Side-chain recognition between a nanobody and an addiction module antidote protein

The target was the addiction module antidote protein of Enterobacterales: MKMNKTKEVNSVAANGNFSRSVDHDAAMIAELRADPDYAEIYLQTALEDIYEEGGIPSFLTALRRVVEARGGIGEISKKSGLSRQQLYKTLSESGNPTLSTLTEITRAAGVRLTSSIHI

The starting binder was a nanobody, numbered here sequentially along its chain: EVQLVESGGGVVQPGRSLRLSCAASGFTFSSYDMHWVRQAPGKGLEWIGNIDIWGFTKYNPSLKSLVTISRDDSTNTLYLQMNSLRAEDTAIYYCARDDVDSKDWVLDYWGKGTLVTVSS

Predicted starting complex, target first:
């Protein structure tokens, strides 16, 4: 059965924290929420290591955690204009975002990537 | 064929807990956000919460302390744990798939629902 009910569901998006079902990510996301300035440092550190083995997937994992700390996939999708499917593909282990796409995501998340790249 | 089948409903006394299941088939379950929605008699649809493909959950603020959503991608099963049930929790409970192609939720496939009646 197929129904489109998005606009008719009377709901309020929870400001909820992640549940206990994601152990490692949950701990890191809690730290990123508790210290907003840390999110930029965290992401910058991951970017600095991008040329190391596994650097790109590690950077995308870090960005995924920042996305969750800054409101989650749905909120970033609304702010960036990218669909949630685009975000999931872009931030997957095999993702290959353009610089434009990274800028849209980091802008929506409220972190500055371009300053981190040049220093 | 996309199918979602809820189970675990029934008559339950107030104050008890209940876990509902939703068995998914006909699609790659791990690639979709999943939602629980309920409809009490004579009322509109009320969103309970969702769980995304990364396992993060969001809840209706009015229910956040009473419900927990989880998923097991290895068995293609979505779960709803409900605690401290009350008469107002009497409803048909639906699981629904979010197509994730858009910025807003688009719940494109729904189960037939499972009835939960909370009665003494």
């Amino acid at each position: 059965m197929k129904m489109n009910k998005t606009k008719e569901v009377n709901s309020v998006a929870a400001n909820g924290n992640f549940s206990r079902s994601v152990d490692h990510d949950a701990a890191m996301i809690a730290e990123l929420r508790a210290d907003p300035d840390y999110a930029e440092i965290y992401l910058q550190t991951a970017l600095e290591d991008i040329y190391e083995e596994g650097g790109i997937p590690s950077f995308l994992t870090a960005l995924r955690r920042v996305v969750e700390a800054r409101g989650g996939i749905g909120e970033i999708s609304k702010k960036s204009g990218l669909s949630r499917q685009q975000l999931y593909k872009t931030l997957s282990e095999s993702g290959n975002p353009t610089l434009s796409t990274l800028t849209e995501i980091t802008r929506a998340a409220g972190v500055r990537l371009t300053s981190s790249i040049h220093i | 064929e996309v199918q979602l089948v809820e189970s675990g409903g029934g008559v339950v006394q107030p104050g008890r807990s209940l876990r509902l299941s939703c068995a998914a088939s006909g699609f790659t379950f791990s690639s979709y956000d999943m939602h629980w929605v309920r409809q009490a008699p004579g009322k509109g649809l009320e969103w309970i919460g969702n769980i995304d493909i990364w396992g993060f959950t969001k809840y209706n603020p009015s229910l956040k302390s009473l419900v927990t959503i989880s998923r097991d991608d290895s068995t293609n099963t979505l779960y709803l744990q409900m605690n401290s049930l009350r008469a107002e929790d009497t409803a048909i409970y639906y699981c629904a798939r979010d197509d994730v192609d858009s910025k807003d939720w688009v719940l494109d496939y729904w189960g037939k629902g499972t009835l939960v009646t909370v009665s003494s």

All structures and effects on binding were computed, and none was measured by experiment.

In round 1, Leu107Tyr, applied to the starting design, was predicted to be binding-neutral. In the binder's CDR3, Leu107 had only grazed target Met3 and Lys5, and tyrosine found no lasting partner. The pose shifted and binder Val100 lost its packing on target Arg84 and Tyr88, at no evident net cost. The starting design remained the current lead.

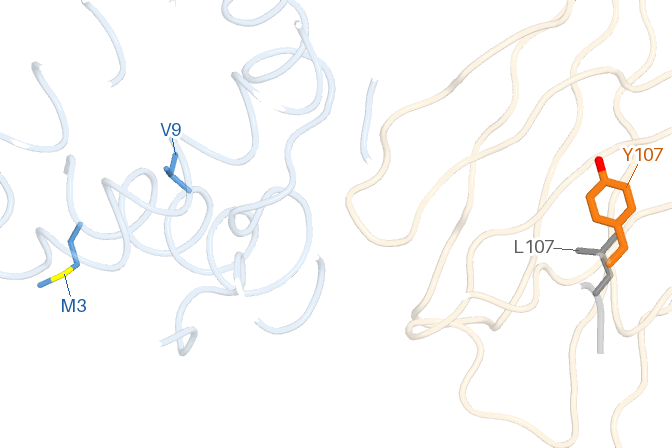
Leu107Tyr with target Met3 and Val9, showing the old side chain in gray, the new one in orange and target residues in blue. Dashes in these pictures mark polar contacts in a single prediction; the text follows the consensus of the predictions, so the two can differ.

In round 2, once Trp54Glu + Lys103Pro was introduced, the binder was modelled as binding far more loosely. Trp54 in CDR2 had rested against target Arg64, Ile73, Tyr88 and Leu91, and Lys103 in CDR3 against target Gly81. The variant gave no reliable pose. A carboxylate would poorly suit that largely nonpolar patch, and proline could distort CDR3, but the two effects were not separated.

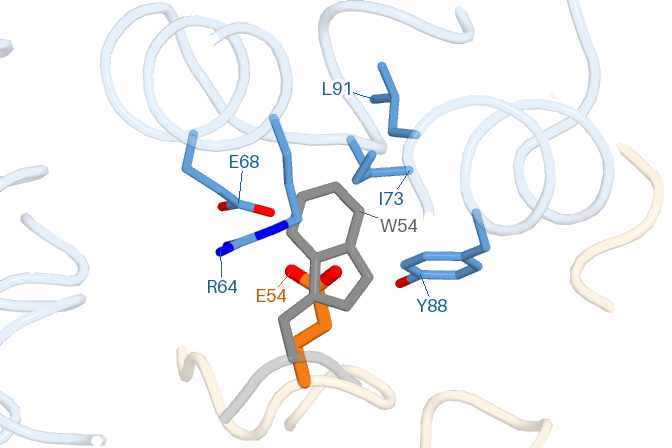
Trp54Glu with target Arg64, Glu68, Ile73, Tyr88 and Leu91.

Asp104Tyr, in round 3, was expected to lower affinity. This CDR3 residue had hydrogen-bonded to target Arg84 through its backbone, and the variant could not be placed with confidence. Because tyrosine retains the same backbone groups, the loss may reflect its bulk or the removal of a negative charge near the arginine.

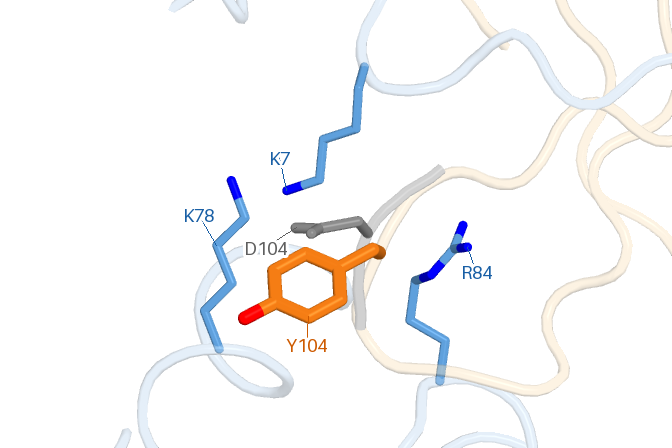
Asp104Tyr laid onto the earlier pose, with target Lys7, Lys78 and Arg84.

Given Ile53Thr in round 4, the model expected diminished binding. Ile53 in CDR2 had lain against target Tyr88, whereas the threonine's contacts were uncertain. Threonine keeps the branched shape but brings a hydroxyl, probably a poorer partner for the aromatic ring than hydrocarbon.

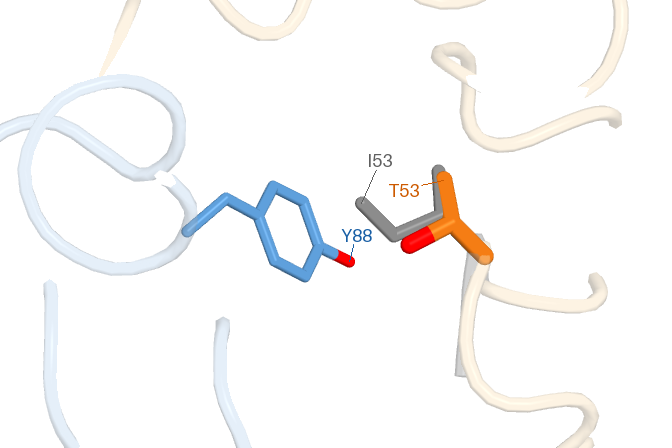
Ile53Thr laid onto the earlier pose, with target Tyr88.

With Tyr59Arg + Lys103Tyr in place in round 5, the binder appeared to match the current lead in predicted affinity. Position 59 in CDR2 made no persistent contact as either residue. In a shifted pose, binder Tyr103 lay against target Ser77 and Lys78 instead of Gly81, apparently an even exchange. Neither mutation was kept.

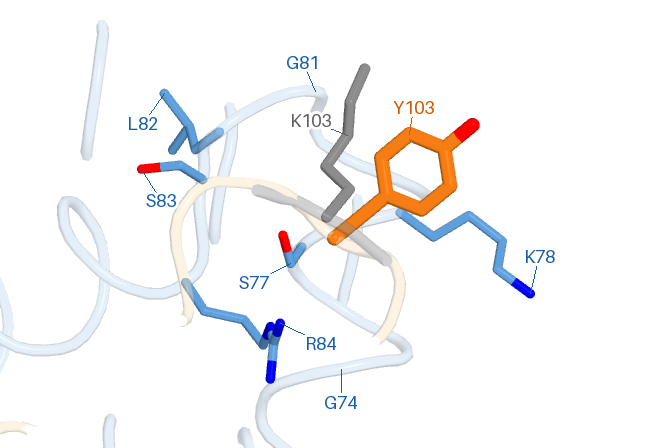
Lys103Tyr with nearby target residues, including Ser77, Lys78 and Gly81.

Applied to the current lead in round 6, Ile53Thr + Phe56Leu was predicted to disfavor binding strongly. These CDR2 side chains had met the target at Tyr88 and at Ile29 and Glu68, respectively, and no dependable pose remained. The pair fared worse than Ile53Thr alone, suggesting that leucine could not replace the broad surface of the phenyl ring.

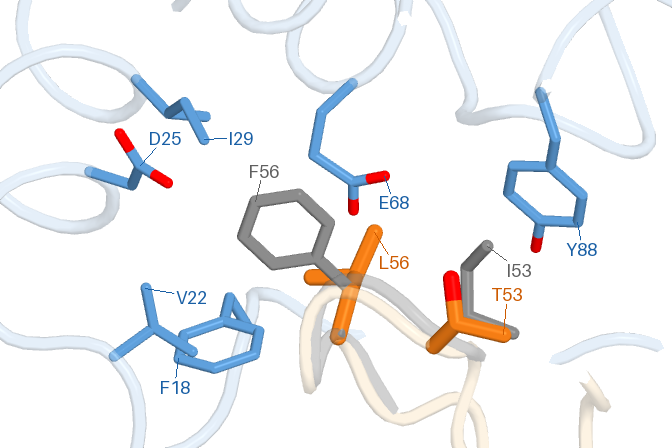
Ile53Thr + Phe56Leu laid onto the earlier pose, with target residues including Ile29, Glu68 and Tyr88.

Once Tyr59Ser + Val100Lys was introduced in round 7, computed binding became far looser. Binder Tyr59 had no stable partner, but Val100 in CDR3 had touched target Arg84 and Tyr88 and formed a main-chain hydrogen bond with Gln85. The new arrangement was uncertain. A lysine beside the target's arginine could be repelled, although a contribution from Ser59 could not be excluded.

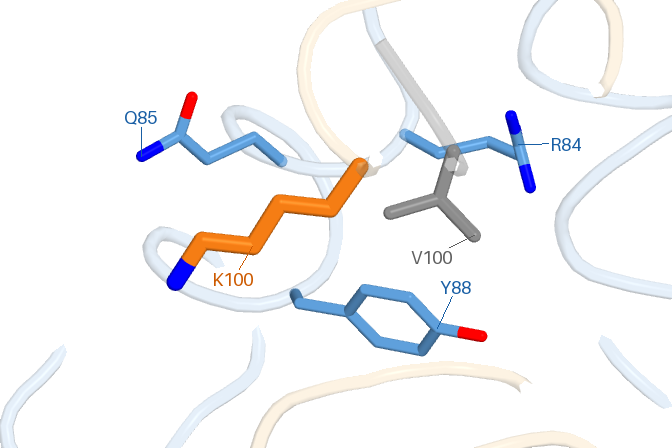
Val100Lys with target Arg84, Gln85 and Tyr88.

Ile53Val, in round 8, was expected to raise affinity. Valine preserved the packing against target Tyr88 and added a hydrogen bond to it from the binder's backbone. As the pose shifted, binder Asp99 gained a backbone hydrogen bond to target Arg84, while binder Val100 lost contact with Tyr88. Valine is close to threonine in size, so the benefit plausibly came from shortening the side chain while keeping it nonpolar. This variant became the current lead.

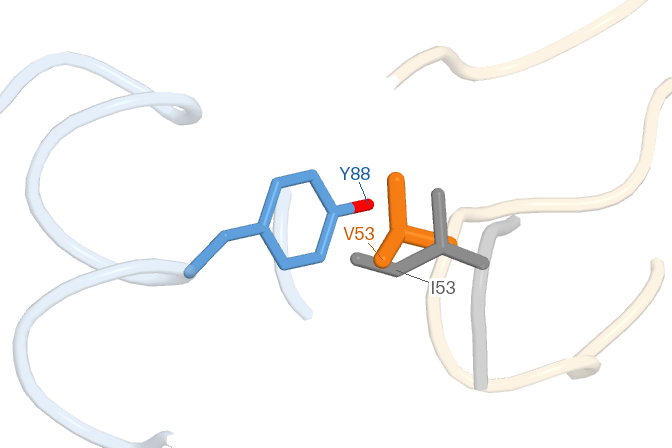
Ile53Val with target Tyr88.

Given Trp54Pro in round 9, the model expected greatly diminished binding. In the current lead, the indole had spanned target Arg64, Val67, Ile73, Tyr88 and Leu91. With proline, no credible complex emerged. Its small ring could hardly cover that surface and may also have bent CDR2.

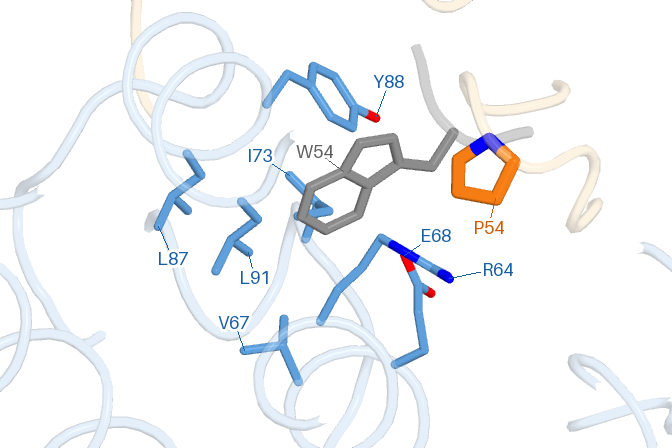
Trp54Pro with target residues including Arg64, Val67, Ile73, Tyr88 and Leu91.

With Trp54Leu + Val100Asn in place in round 10, the binder was predicted to underperform the current lead. Leucine still reached target Arg64 and Tyr88 but gave up Val67, Ile73 and Leu91. Asparagine kept the contacts with target Gln85 and replaced packing on Arg84 with a hydrogen bond. The pose moved, binder Val53 lost its hydrogen bond, and binder Asp99 switched its backbone bond from target Arg84 to Gln85. Reduced nonpolar contact was a likely cause, though neither mutation was tested alone.

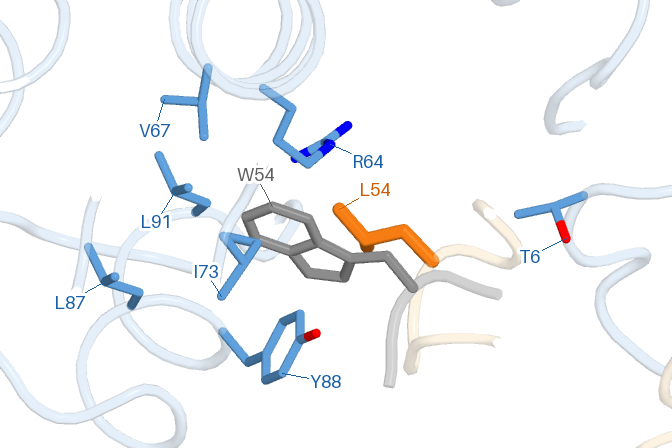
Trp54Leu with target residues including Arg64, Val67, Ile73, Tyr88 and Leu91.

Applied to the current lead in round 11, Val100Gln was computed to disfavor binding. Valine had nestled against target Arg84 and Gln85 and shared a main-chain hydrogen bond with the latter. Glutamine touched only target Tyr88. In the altered pose, binder Asp52 reached target Ile73, but binder Asp99 lost its bond to Arg84. A compact side chain seemed better able to hold the two backbones together.

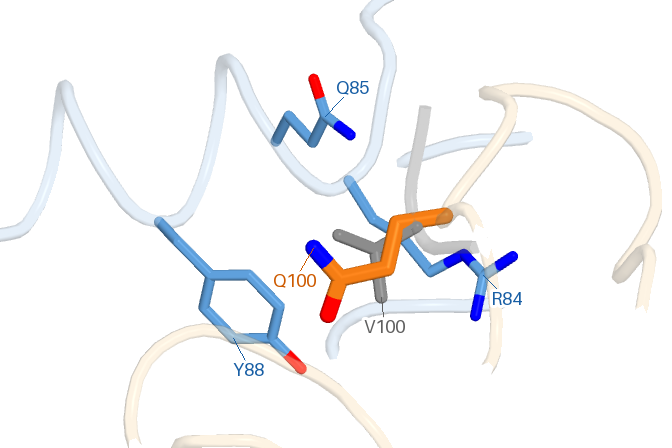
Val100Gln with target Arg84, Gln85 and Tyr88.

Once Ser102Arg was introduced in round 12, the binder was predicted to bind as before. Both residues hydrogen-bonded to target Arg84 through the CDR3 backbone, which probably explained why so different a side chain was tolerated. The mutation was not retained.

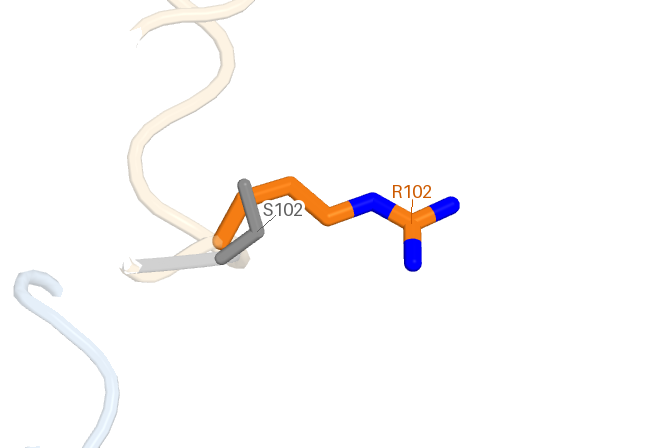
Ser102Arg, with the earlier binder laid onto the new pose.

Asp33Tyr, in round 13, was expected to lower affinity sharply. Asp33 in CDR1 had formed a salt bridge with target Arg84, and had both touched and hydrogen-bonded to Tyr88. No trustworthy pose was found for the variant. Tyrosine removed the complementary charge and probably crowded a site fitted to a short carboxylate.

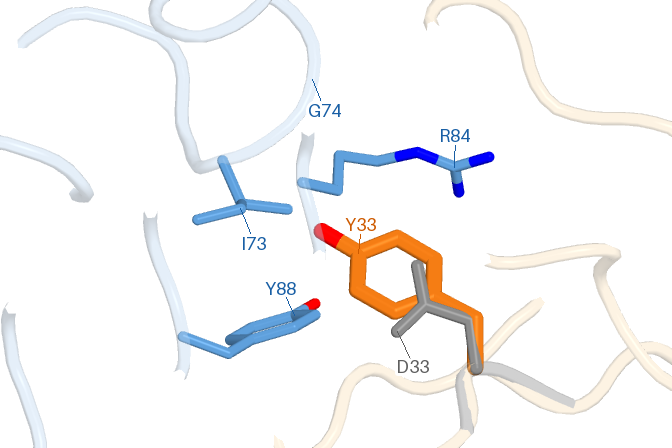
Asp33Tyr laid onto the earlier pose, with target Ile73, Gly74, Arg84 and Tyr88.

Given Lys103Thr in round 14, the model expected improved binding. In the current lead, lysine had contacted target Lys78 and Gly81, and threonine kept both while adding Ser77. The pose adjusted so that binder Asp52 met target Ile73 and binder Ser102 gained a bond to the main chain of target Arg84, although binder Asp99 lost its bond to that residue. Removing a positive charge near Lys78 may have helped, but the earlier variant containing Tyr103 had done so without gain, so small size probably mattered too. Thr103 joined Val53 in the current lead.

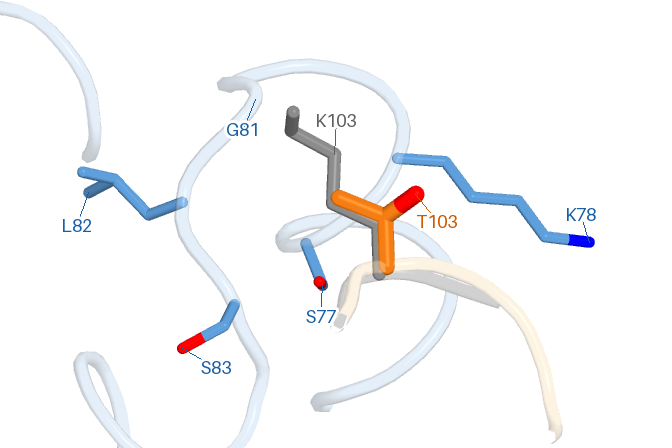
Lys103Thr, with the earlier binder laid onto the new pose and target residues including Ser77, Lys78 and Gly81.

With Asp99Thr + Tyr109Gln in place in round 15, the binder was predicted to outbind the current lead. Neither CDR3 position held a steady target contact before or after. The pose shifted, but the contacts did not explain the gain, and neither mutation could be credited alone. Both were carried forward.

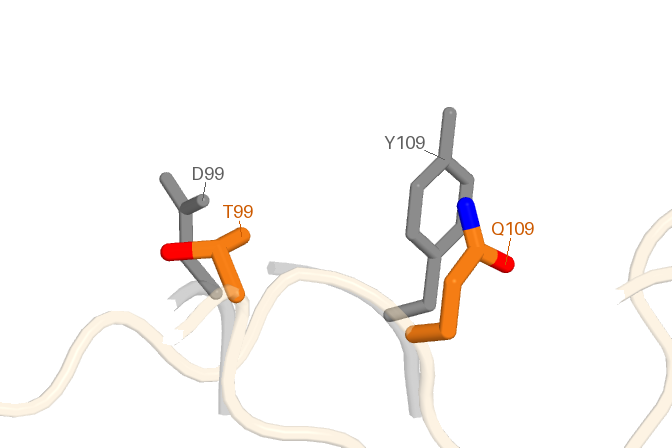
Asp99Thr + Tyr109Gln in the binder.

Applied to the current lead in round 16, Ser102Trp + Asp104Asn was predicted to disfavor binding severely. Both binder positions had held target Arg84 through backbone hydrogen bonds, and the variant's placement was unresolved. Tryptophan might have crowded the loop, although flexible arginine had been tolerated there. Alternatively, the lost charge at position 104 might have mattered, in keeping with Asp104Tyr.

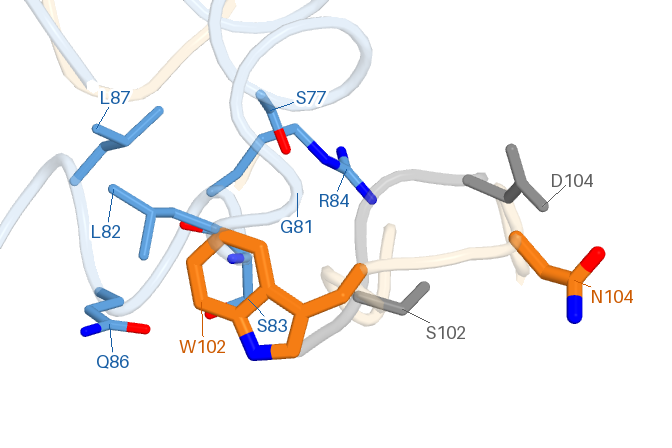
Ser102Trp + Asp104Asn laid onto the earlier pose, with target residues including Gly81, Ser83 and Arg84.

The best design overall carried Ile53Val + Asp99Thr + Lys103Thr + Tyr109Gln. It was predicted to bind far better than the starting nanobody, and its interface was modelled with moderate confidence.

Its sequence was: EVQLVESGGGVVQPGRSLRLSCAASGFTFSSYDMHWVRQAPGKGLEWIGNIDVWGFTKYNPSLKSLVTISRDDSTNTLYLQMNSLRAEDTAIYYCARDTVDSTDWVLDQWGKGTLVTVSS

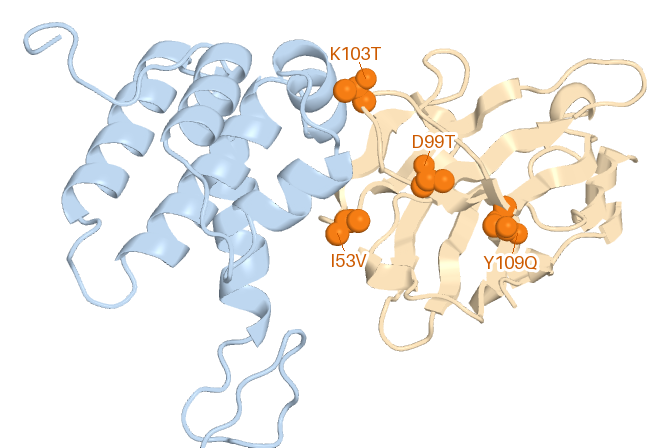
The final complex, with the target in pale blue, the binder in pale orange and the side chains that differ from the start as orange spheres.

Taken together, the predictions favored a binder organized around target Arg84 and Tyr88. The arginine was held by salt bridges from binder Asp33 and Asp98 and by backbone bonds from Ser102 and Asp104, although Asp98 was never varied. Tyr88 and its neighboring helical surface were best served by a small nonpolar residue at binder position 53, tryptophan at 54 and probably an aromatic ring at 56. In CDR3, compact side chains were preferred, with valine at 100 beside target Gln85 and threonine at 103 against target Ser77, Lys78 and Gly81. The predictions argued against shrinking binder Trp54, placing a hydroxyl at 53, putting a long polar or cationic side chain at 100, or giving up the aspartates at 33 and 104.